The target is the core-binding (CB) domain-containing protein from Eubacteriales.

Target sequence: MTKEEVLSKLMFDVELKGLSKNTKDEYYSRVKSYQNHYNKPATELGEEDIREFLRYLTTEKKLASASVNTYNSALRFLYGVTLNIKLNLRQIPRHRKQRKFPDI

Starting minibinder sequence: MKSLEERKKELKEKMQEFLEENGLEEFNEEVEFEFWIKALDYMGDVLAENPDLDRDKFLDEMFNKLDDAEDKAIEEYEKKQ

This is the structural model for those sequences.
């Protein structure tokens, strides 16, 4: 598949799931950025490339955690729904702030 | 028309309800995956309704609240094992 074919299929799947236009536009932008970063369609990339891209967004582009998480979500949807590839989600964690579990 | 604070409360309540219906009985990666798809879609709707809202601050606030809800669901699931 080409980069554009991946994006077209992603848009179809987002619509099929009944998600909002905001989600559609966001997922398009995030996946486009991912494929352009590697200059390859997502079908030629995998879990390790997702991990490196998210690290790049955090450490090199210095995006806010919330922004990195939107990339994480778009990529999870792309691979899980559009490409039908199961990812090990523990290997692509979302950014989380430190939390306190004990009641204080 | 609902206020921003009502929409935030509604989002939290809907996602807690989702976790109670799905996460407490069969918590797994697929339930977590669906949880975040729904949560972000709701957040997108709130952002569209409130165009003057600081996107990063709103998302950060909601991610933190939903992280707490998810952690509680995981703990409850683990207690039942």

All structures and changes in binding described here are computational predictions, and none has been confirmed by measurement.

With p.Asp67Asn on the binder, predicted binding is down against the starting design, our first reference. Asp67, on the binder's third helix, forms salt bridges with target Arg94 and Arg96, and its backbone hydrogen-bonds to Arg96. Asparagine still rests against Arg96 but makes none of those polar contacts. The two side chains are nearly the same size, so the likely cost is the loss of negative charge beside the arginines.

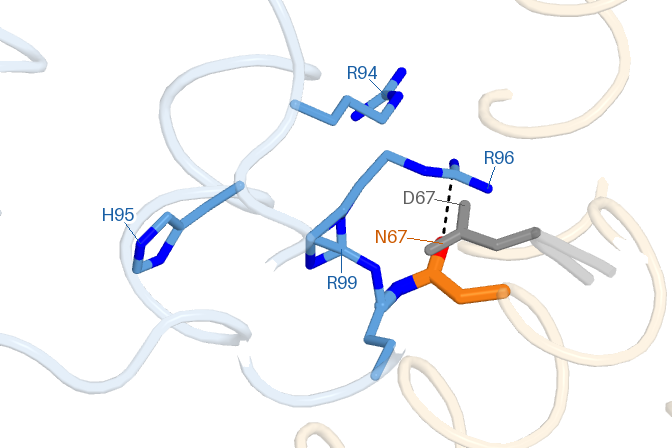
The p.Asp67Asn site, with the old side chain in gray, the new one in orange, and target Arg94, His95, Arg96 and Arg99 in blue. In every panel, a dashed line is a polar contact in that particular model; only those that persist from model to model count as bonds in the text.

In silico, the p.Leu47Tyr + p.Glu70Asp variant's affinity declines sharply relative to the reference. Binder position 47 has no lasting contact with the target as either residue. Glu70 pairs with target Arg94, whereas aspartate, one methylene shorter, loses that salt bridge, and the backbone hydrogen bond from binder Asp67 to target Arg96 also goes. Insufficient reach is a plausible cause, though the tyrosine may contribute.

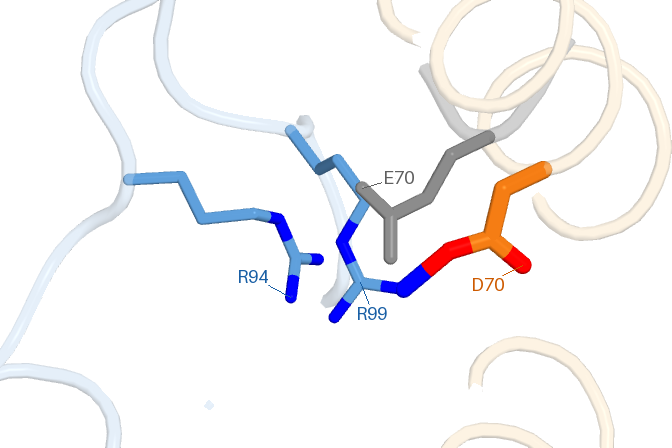
The p.Glu70Asp mutation with target Arg94 and Arg99.

Swapping in p.Glu34Asn + p.Asp41Glu is predicted to leave a much weaker binder. In the reference, these second-helix residues are both engaged: Glu34 pairs with target Lys17, while Asp41 lies against target Leu19 and hydrogen-bonds to Thr23 and to both the backbone and side chain of Ser20. The variant cannot be placed reliably on the target, so there are no new contacts to read. Removing one charge, lengthening the other side chain, or both could be responsible.

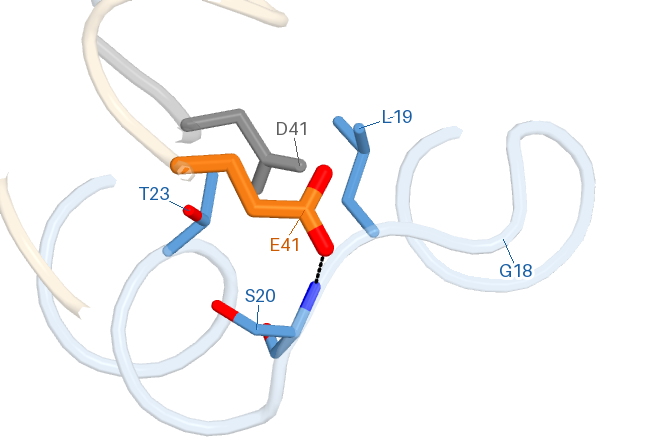
The p.Asp41Glu mutation with target Gly18, Leu19, Ser20 and Thr23.

The model suggests that p.Glu29Asp + p.Leu40Glu leaves affinity higher than before. Binder residue 29 leans on target Leu89 at either length. Leu40 only grazes target Thr23 and Ser73, but Glu40 hydrogen-bonds to Ser73, and binder Phe63 picks up contact with target Thr70. A polar side chain may suit this hydroxyl-lined surface better than leucine, although the two mutations cannot be judged separately. Both are carried forward in the new reference.

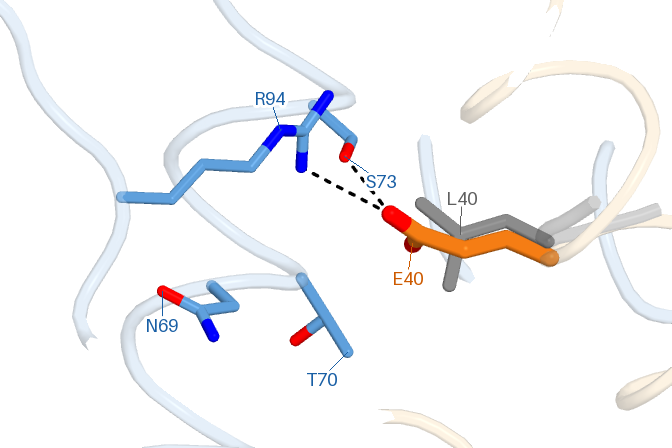
The p.Leu40Glu mutation with target Asn69, Thr70, Ser73 and Arg94.

If the binder carries p.Asp41Ser + p.Asp67Trp, it is expected to bind far less strongly. Serine at 41 gives up the hydrogen bonds to target Ser20 and Thr23 and hardly reaches Leu19. Tryptophan at 67 lies against target His95 and Arg96 but loses the backbone hydrogen bond to the latter, and binder Phe63 parts from target Thr70. Two aspartates with polar partners go at once, and either loss could matter.

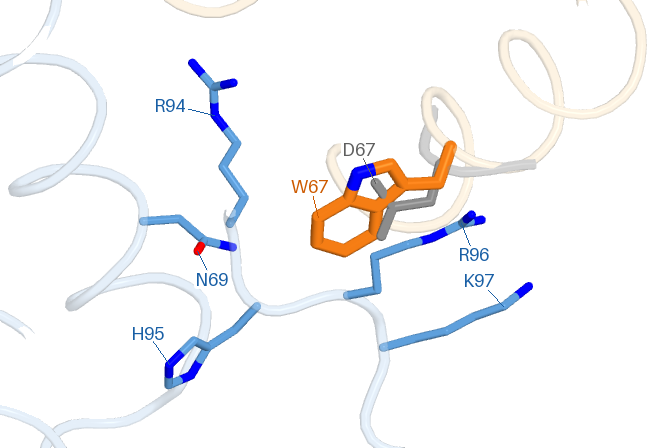
The p.Asp67Trp mutation with target Asn69, Arg94, His95, Arg96 and Lys97.

With p.Gly44Phe, computed binding is up against the reference. Glycine, having no side chain, makes only glancing contact with target Asn22. The phenyl ring spreads across target Asn22, Thr23, Glu26 and Thr70, apparently filling unused space, and replacing glycine may also steady the binder's second helix. Binder Asp45 gains hydrogen bonds to target Ser20 and Asn22, and binder Asp56 meets target Ala64, though binder Asp67 loses its backbone bond to target Arg96. This variant becomes the reference.

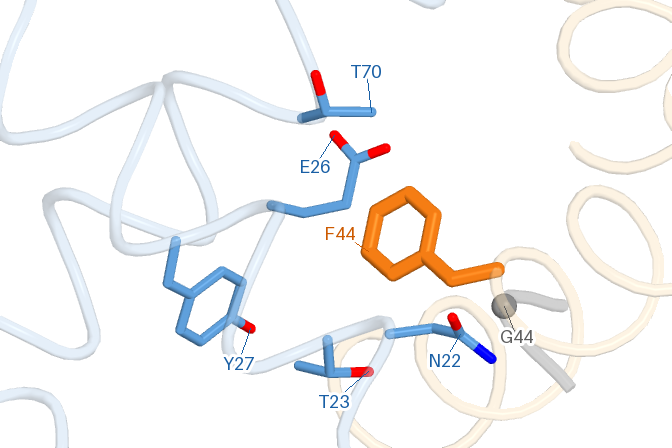
The p.Gly44Phe mutation with target Asn22, Thr23, Glu26, Tyr27 and Thr70.

In silico, the p.Asp60Glu variant's affinity is on par with the reference. Binder Asp60 pairs with target Lys97 in the starting model, but in the current one it merely brushes target Ala66, and glutamate does the same. The charge is preserved and the extra length finds no partner, so Asp60 stays.

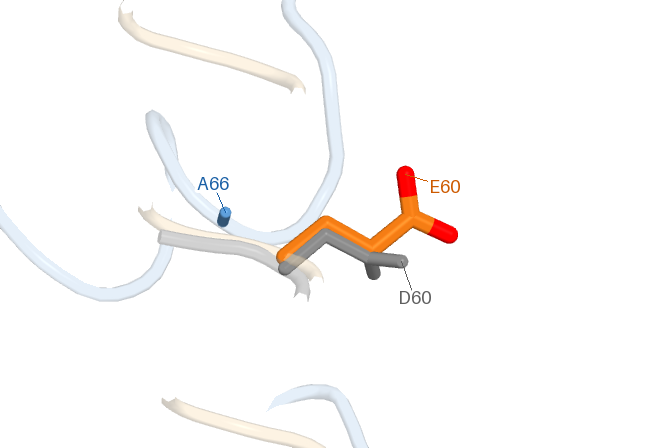
The p.Asp60Glu mutation with target Ala66.

Swapping in p.Ile37Val is predicted to give about as good a binder. Both residues sit against target Leu19 from the binder's second helix. Valine is also hydrophobic and beta-branched, and the contact seems to tolerate one carbon fewer. The reference keeps isoleucine.

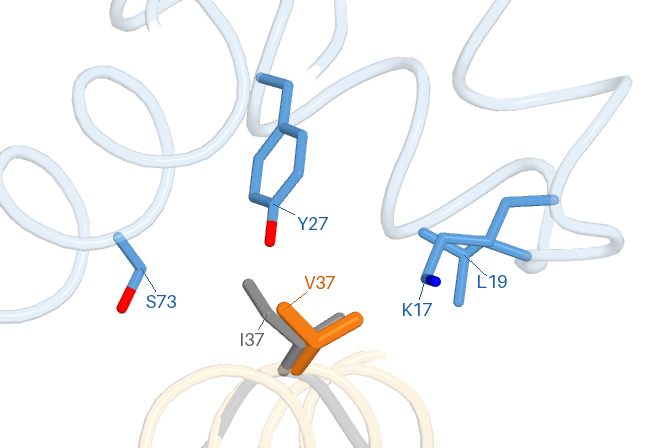
The p.Ile37Val mutation with target Lys17, Leu19, Tyr27 and Ser73.

The model suggests that p.Ala48Leu + p.Asn64Gln leaves affinity lower than before. Leucine at binder position 48 settles against target Asn22, which alanine scarcely reaches. On the third helix, however, Asn64 fits against target Lys97 and the longer glutamine only skims it. That loss may outweigh the added contact, but this pair alone cannot assign the blame.

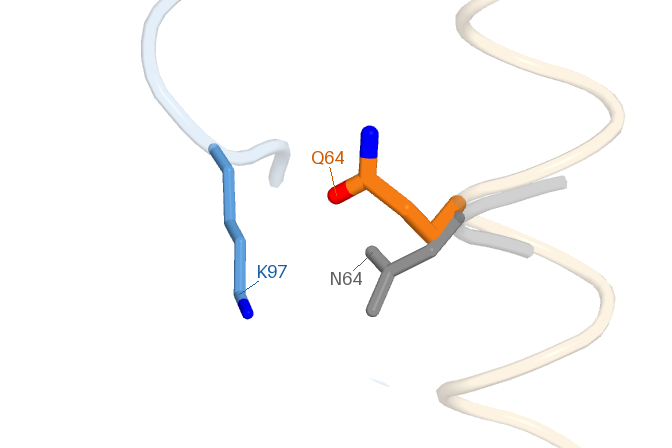
The p.Asn64Gln mutation with target Lys97.

If the binder carries p.Glu40Ser, it is expected to bind less strongly. Serine loses the hydrogen bond to target Ser73 and is left in marginal contact with that residue and Thr23. Gains elsewhere, between binder Ile37 and target Phe77 and between binder Asp67 and target Arg96, do not compensate. This single mutation suggests that glutamate contributes something that polarity alone does not supply.

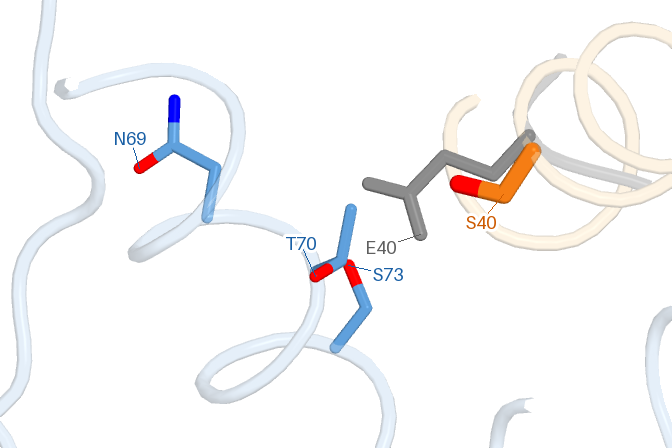
The p.Glu40Ser mutation with target Asn69, Thr70 and Ser73.

With p.Asp41Phe + p.Asp45Tyr, predicted binding is far down against the reference. The two aspartates, one helical turn apart, both hydrogen-bond to target Ser20, with Asp41 also engaging target Thr23 and Asp45 target Asn22. Phe41 covers target Leu19 and Ser20 and Tyr45 just grazes Asn22, but all those hydrogen bonds are gone. Where the target's loop runs into a helix, its exposed donors seem to want small acceptors more than aromatic bulk. Every variant that replaces Asp41 fares badly, though always in company with a second mutation.

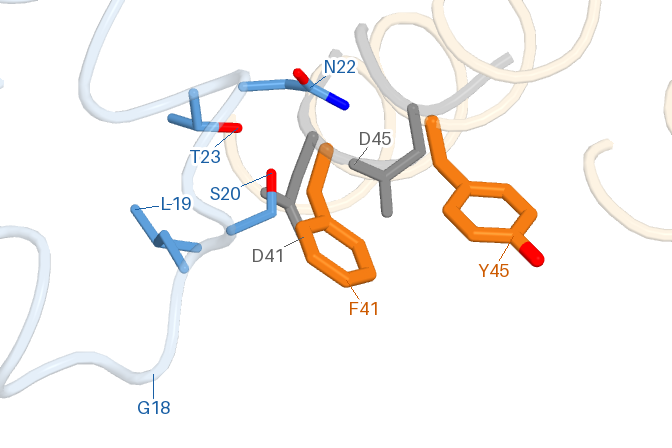
The p.Asp41Phe + p.Asp45Tyr mutations with target Gly18, Leu19, Ser20, Asn22 and Thr23.

In silico, the p.Ala48Trp variant's affinity is level with the reference. Tryptophan makes fuller contact with target Asn22 than alanine does, and binder Asp67 regains a salt bridge to target Arg96, yet there is no net benefit and the mutation is not kept. Since position 48 tolerates this much bulk, the earlier decline with p.Ala48Leu + p.Asn64Gln more probably stems from the glutamine.

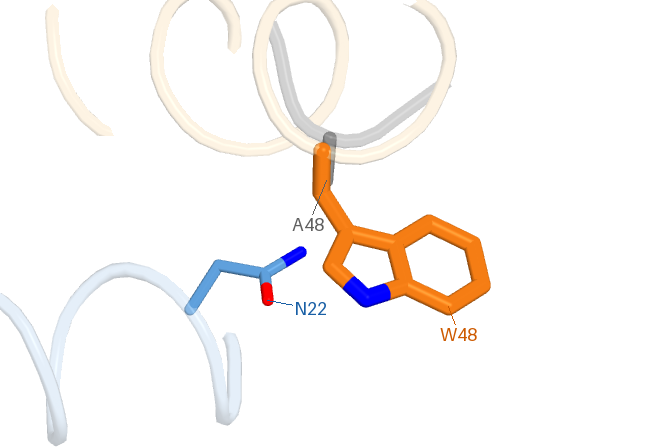
The p.Ala48Trp mutation with target Asn22.

Swapping in p.Arg55Tyr is predicted to leave a comparable binder. Arg55, on the binder's third helix, forms a salt bridge with target Glu26 but also sits near the positive charge of target Arg30. Tyrosine hydrogen-bonds to both. Giving up an attraction and a repulsion for neutral hydrogen bonds looks like an even trade, and Arg55 remains.

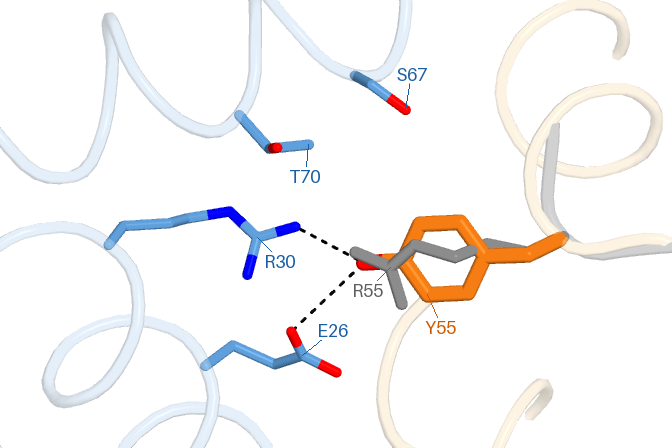
The p.Arg55Tyr mutation with target Glu26, Arg30, Ser67 and Thr70.

The model suggests that p.Glu40Arg leaves affinity much lower than before. Arginine still hydrogen-bonds to target Ser73 and even lies snugly against it, but it brings a positive charge close to target Arg94. Binder Asp29 and Asp71 also lose their packing against target Leu89 and Arg99, respectively. Repulsion would explain why this mutation costs more than the neutral serine does, despite preserving the hydrogen bond.

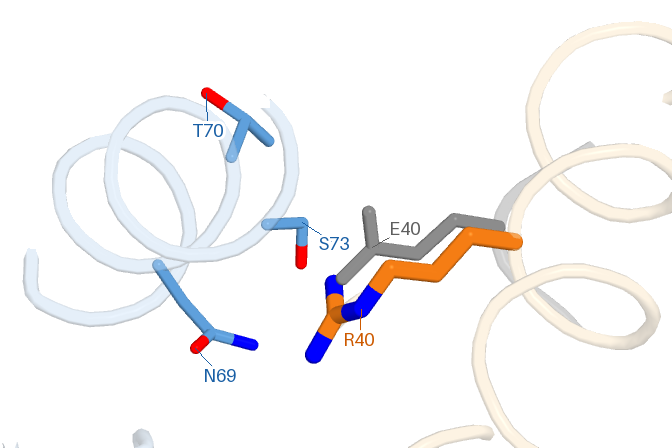
The p.Glu40Arg mutation with target Asn69, Thr70 and Ser73.

If the binder carries p.Lys65Trp, it is expected to bind more strongly. Neither residue at this third-helix position makes a stable contact with the target, so direct contacts do not explain the gain. The visible change is at binder Ile37, which now rests against target Lys17 and Phe77 again, as it does in the starting design. Tryptophan might alter how the binder's helices sit together, but that is conjecture. Trp65 is carried into the new reference.

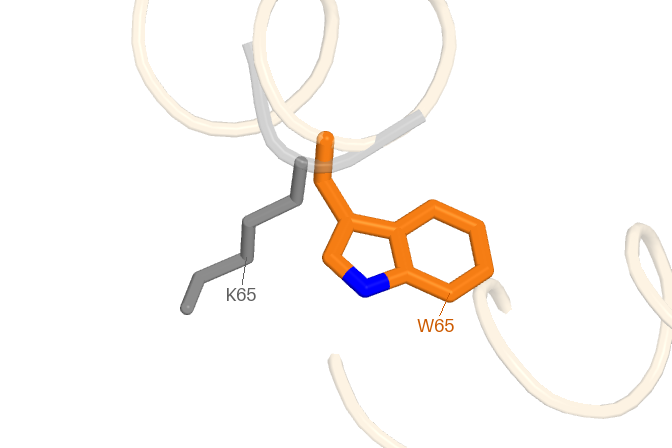
The p.Lys65Trp mutation, with no target residue near enough to draw.

With p.Ala48Lys, computed binding is flat against the reference. Lysine reaches target Asn22, while binder Ile37 loses its contact with target Lys17. As with tryptophan here, more contact with Asn22 brings no overall advantage, and alanine stays.

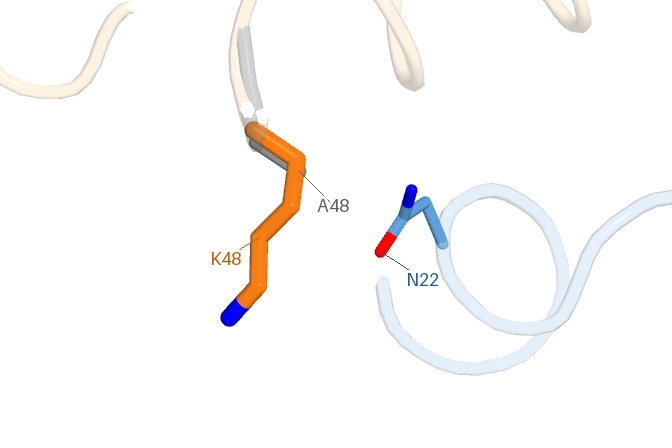
The p.Ala48Lys mutation with target Asn22.

In silico, the p.Lys38Glu variant's affinity roughly matches the reference. Binder position 38 adjoins Ile37 on the second helix, but neither side chain engages the target, which probably explains why a full charge reversal is tolerated. Binder Asn64 slips off target Lys97 without evident cost, a caution against leaning too hard on that contact. The reference is unchanged.

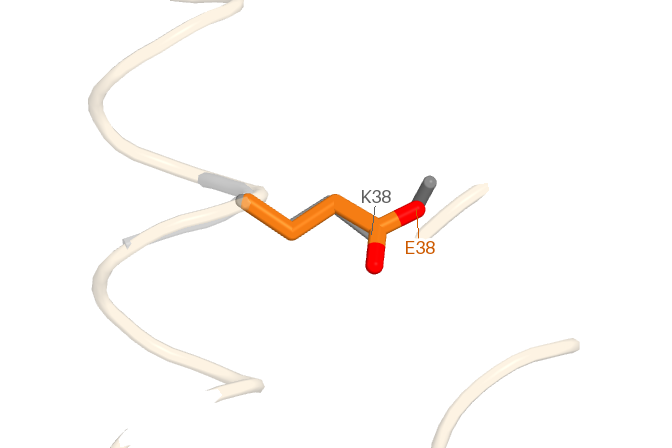
The p.Lys38Glu mutation, with no target residue close enough to show.

Swapping in p.Leu66Phe + p.Glu75Lys is predicted to leave a weaker binder. Both positions lie on the binder's third helix without persistent target contacts before or after, so the interface offers no explanation. The larger ring could disturb the binder's own packing, or the added positive charge could be unwelcome near a basic target surface, but neither idea is tested separately.

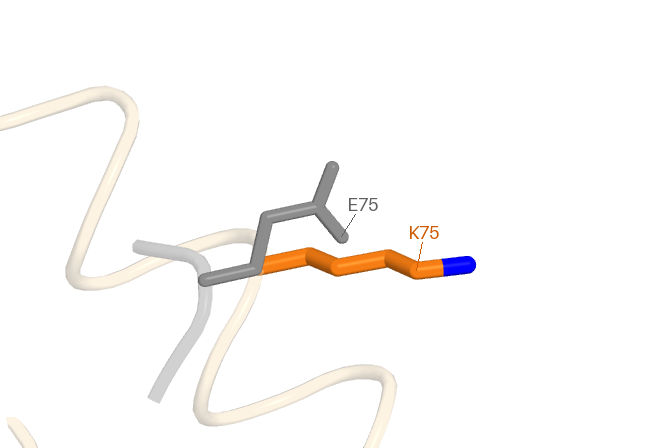
The p.Glu75Lys mutation, with no target residue within drawing range.

The model suggests that p.Asp29Ser + p.Glu40Thr leaves affinity about where it was. Ser29 lets go of target Leu89, and Thr40 exchanges the hydrogen bond for light contact with target Thr23, Tyr27 and Ser73. Binder Ile37 loses target Lys17, but binder Phe44, Ala48 and Leu59 gain contacts with target Tyr27, Asn22 and Thr70, respectively. This extra packing may offset the losses, which would make the Ser73 hydrogen bond useful but replaceable. The pair is not adopted.

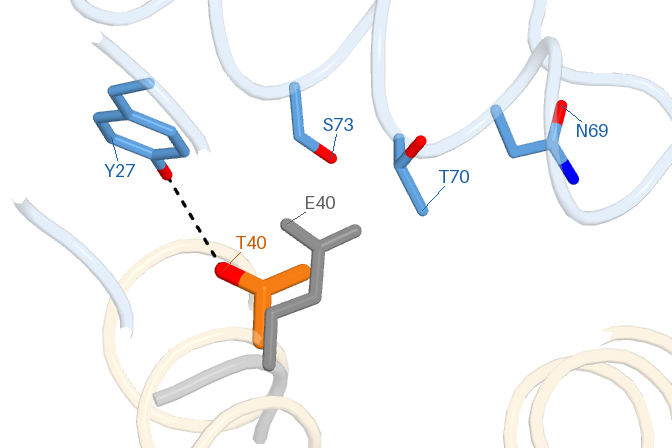
The p.Glu40Thr mutation with target Tyr27, Asn69, Thr70 and Ser73.

The best design overall is therefore p.Glu29Asp + p.Leu40Glu + p.Gly44Phe + p.Lys65Trp. It is predicted to bind far better than the starting design, and its interface is modelled with confidence.

Final sequence: MKSLEERKKELKEKMQEFLEENGLEEFNDEVEFEFWIKAEDYMFDVLAENPDLDRDKFLDEMFNWLDDAEDKAIEEYEKKQ

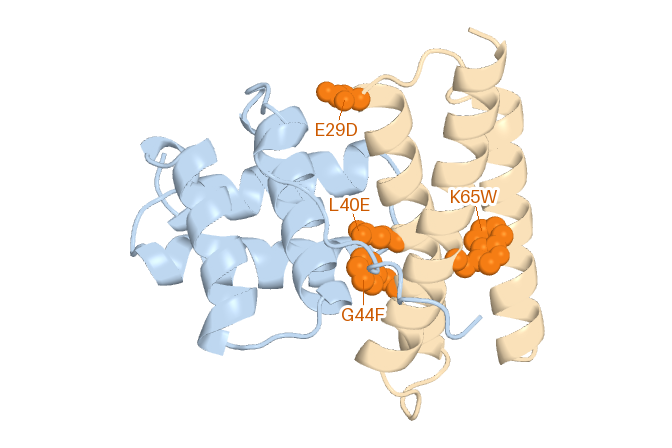
The whole final complex, with the target in pale blue, the binder in pale orange, and the side chains that differ from the start as orange spheres.

Against this target, the predictions favor two binder helices that combine well-placed acids with hydrophobic packing. On the second helix, the clearest gain is phenylalanine at 44, spanning target Asn22, Thr23, Glu26 and Thr70. Beside it, aspartates at 41 and 45 are favored for the hydrogen bonds around target Ser20, with Glu34 facing target Lys17, although that evidence comes from paired mutations. Position 40 does well with glutamate directed at target Ser73; serine is poorer, while threonine holds level when accompanied by Ser29. Position 37 accepts isoleucine or valine against target Leu19. Binder Phe33 covers target Arg76, Phe77 and Val81, Trp36 meets target Arg94, and third-helix Phe63 lies on target Ala66, Asn69 and Thr70, but these aromatics are untested by mutation.

Elsewhere on the third helix, the predictions favor acids facing target Arg94 and Arg96, most clearly Asp67, with Asp71 adding a salt bridge. They also favor tryptophan at 65, apparently for an indirect reason, and give tentative grounds for leaving Asn64 and Glu70 alone. Binder positions 38, 48, 55 and 60 tolerate the single mutations tried, without benefit. What the predictions disfavor is arginine at 40 near target Arg94, neutralizing Asp67, and exchanging the short carboxylate at 41 for something longer, smaller or aromatic.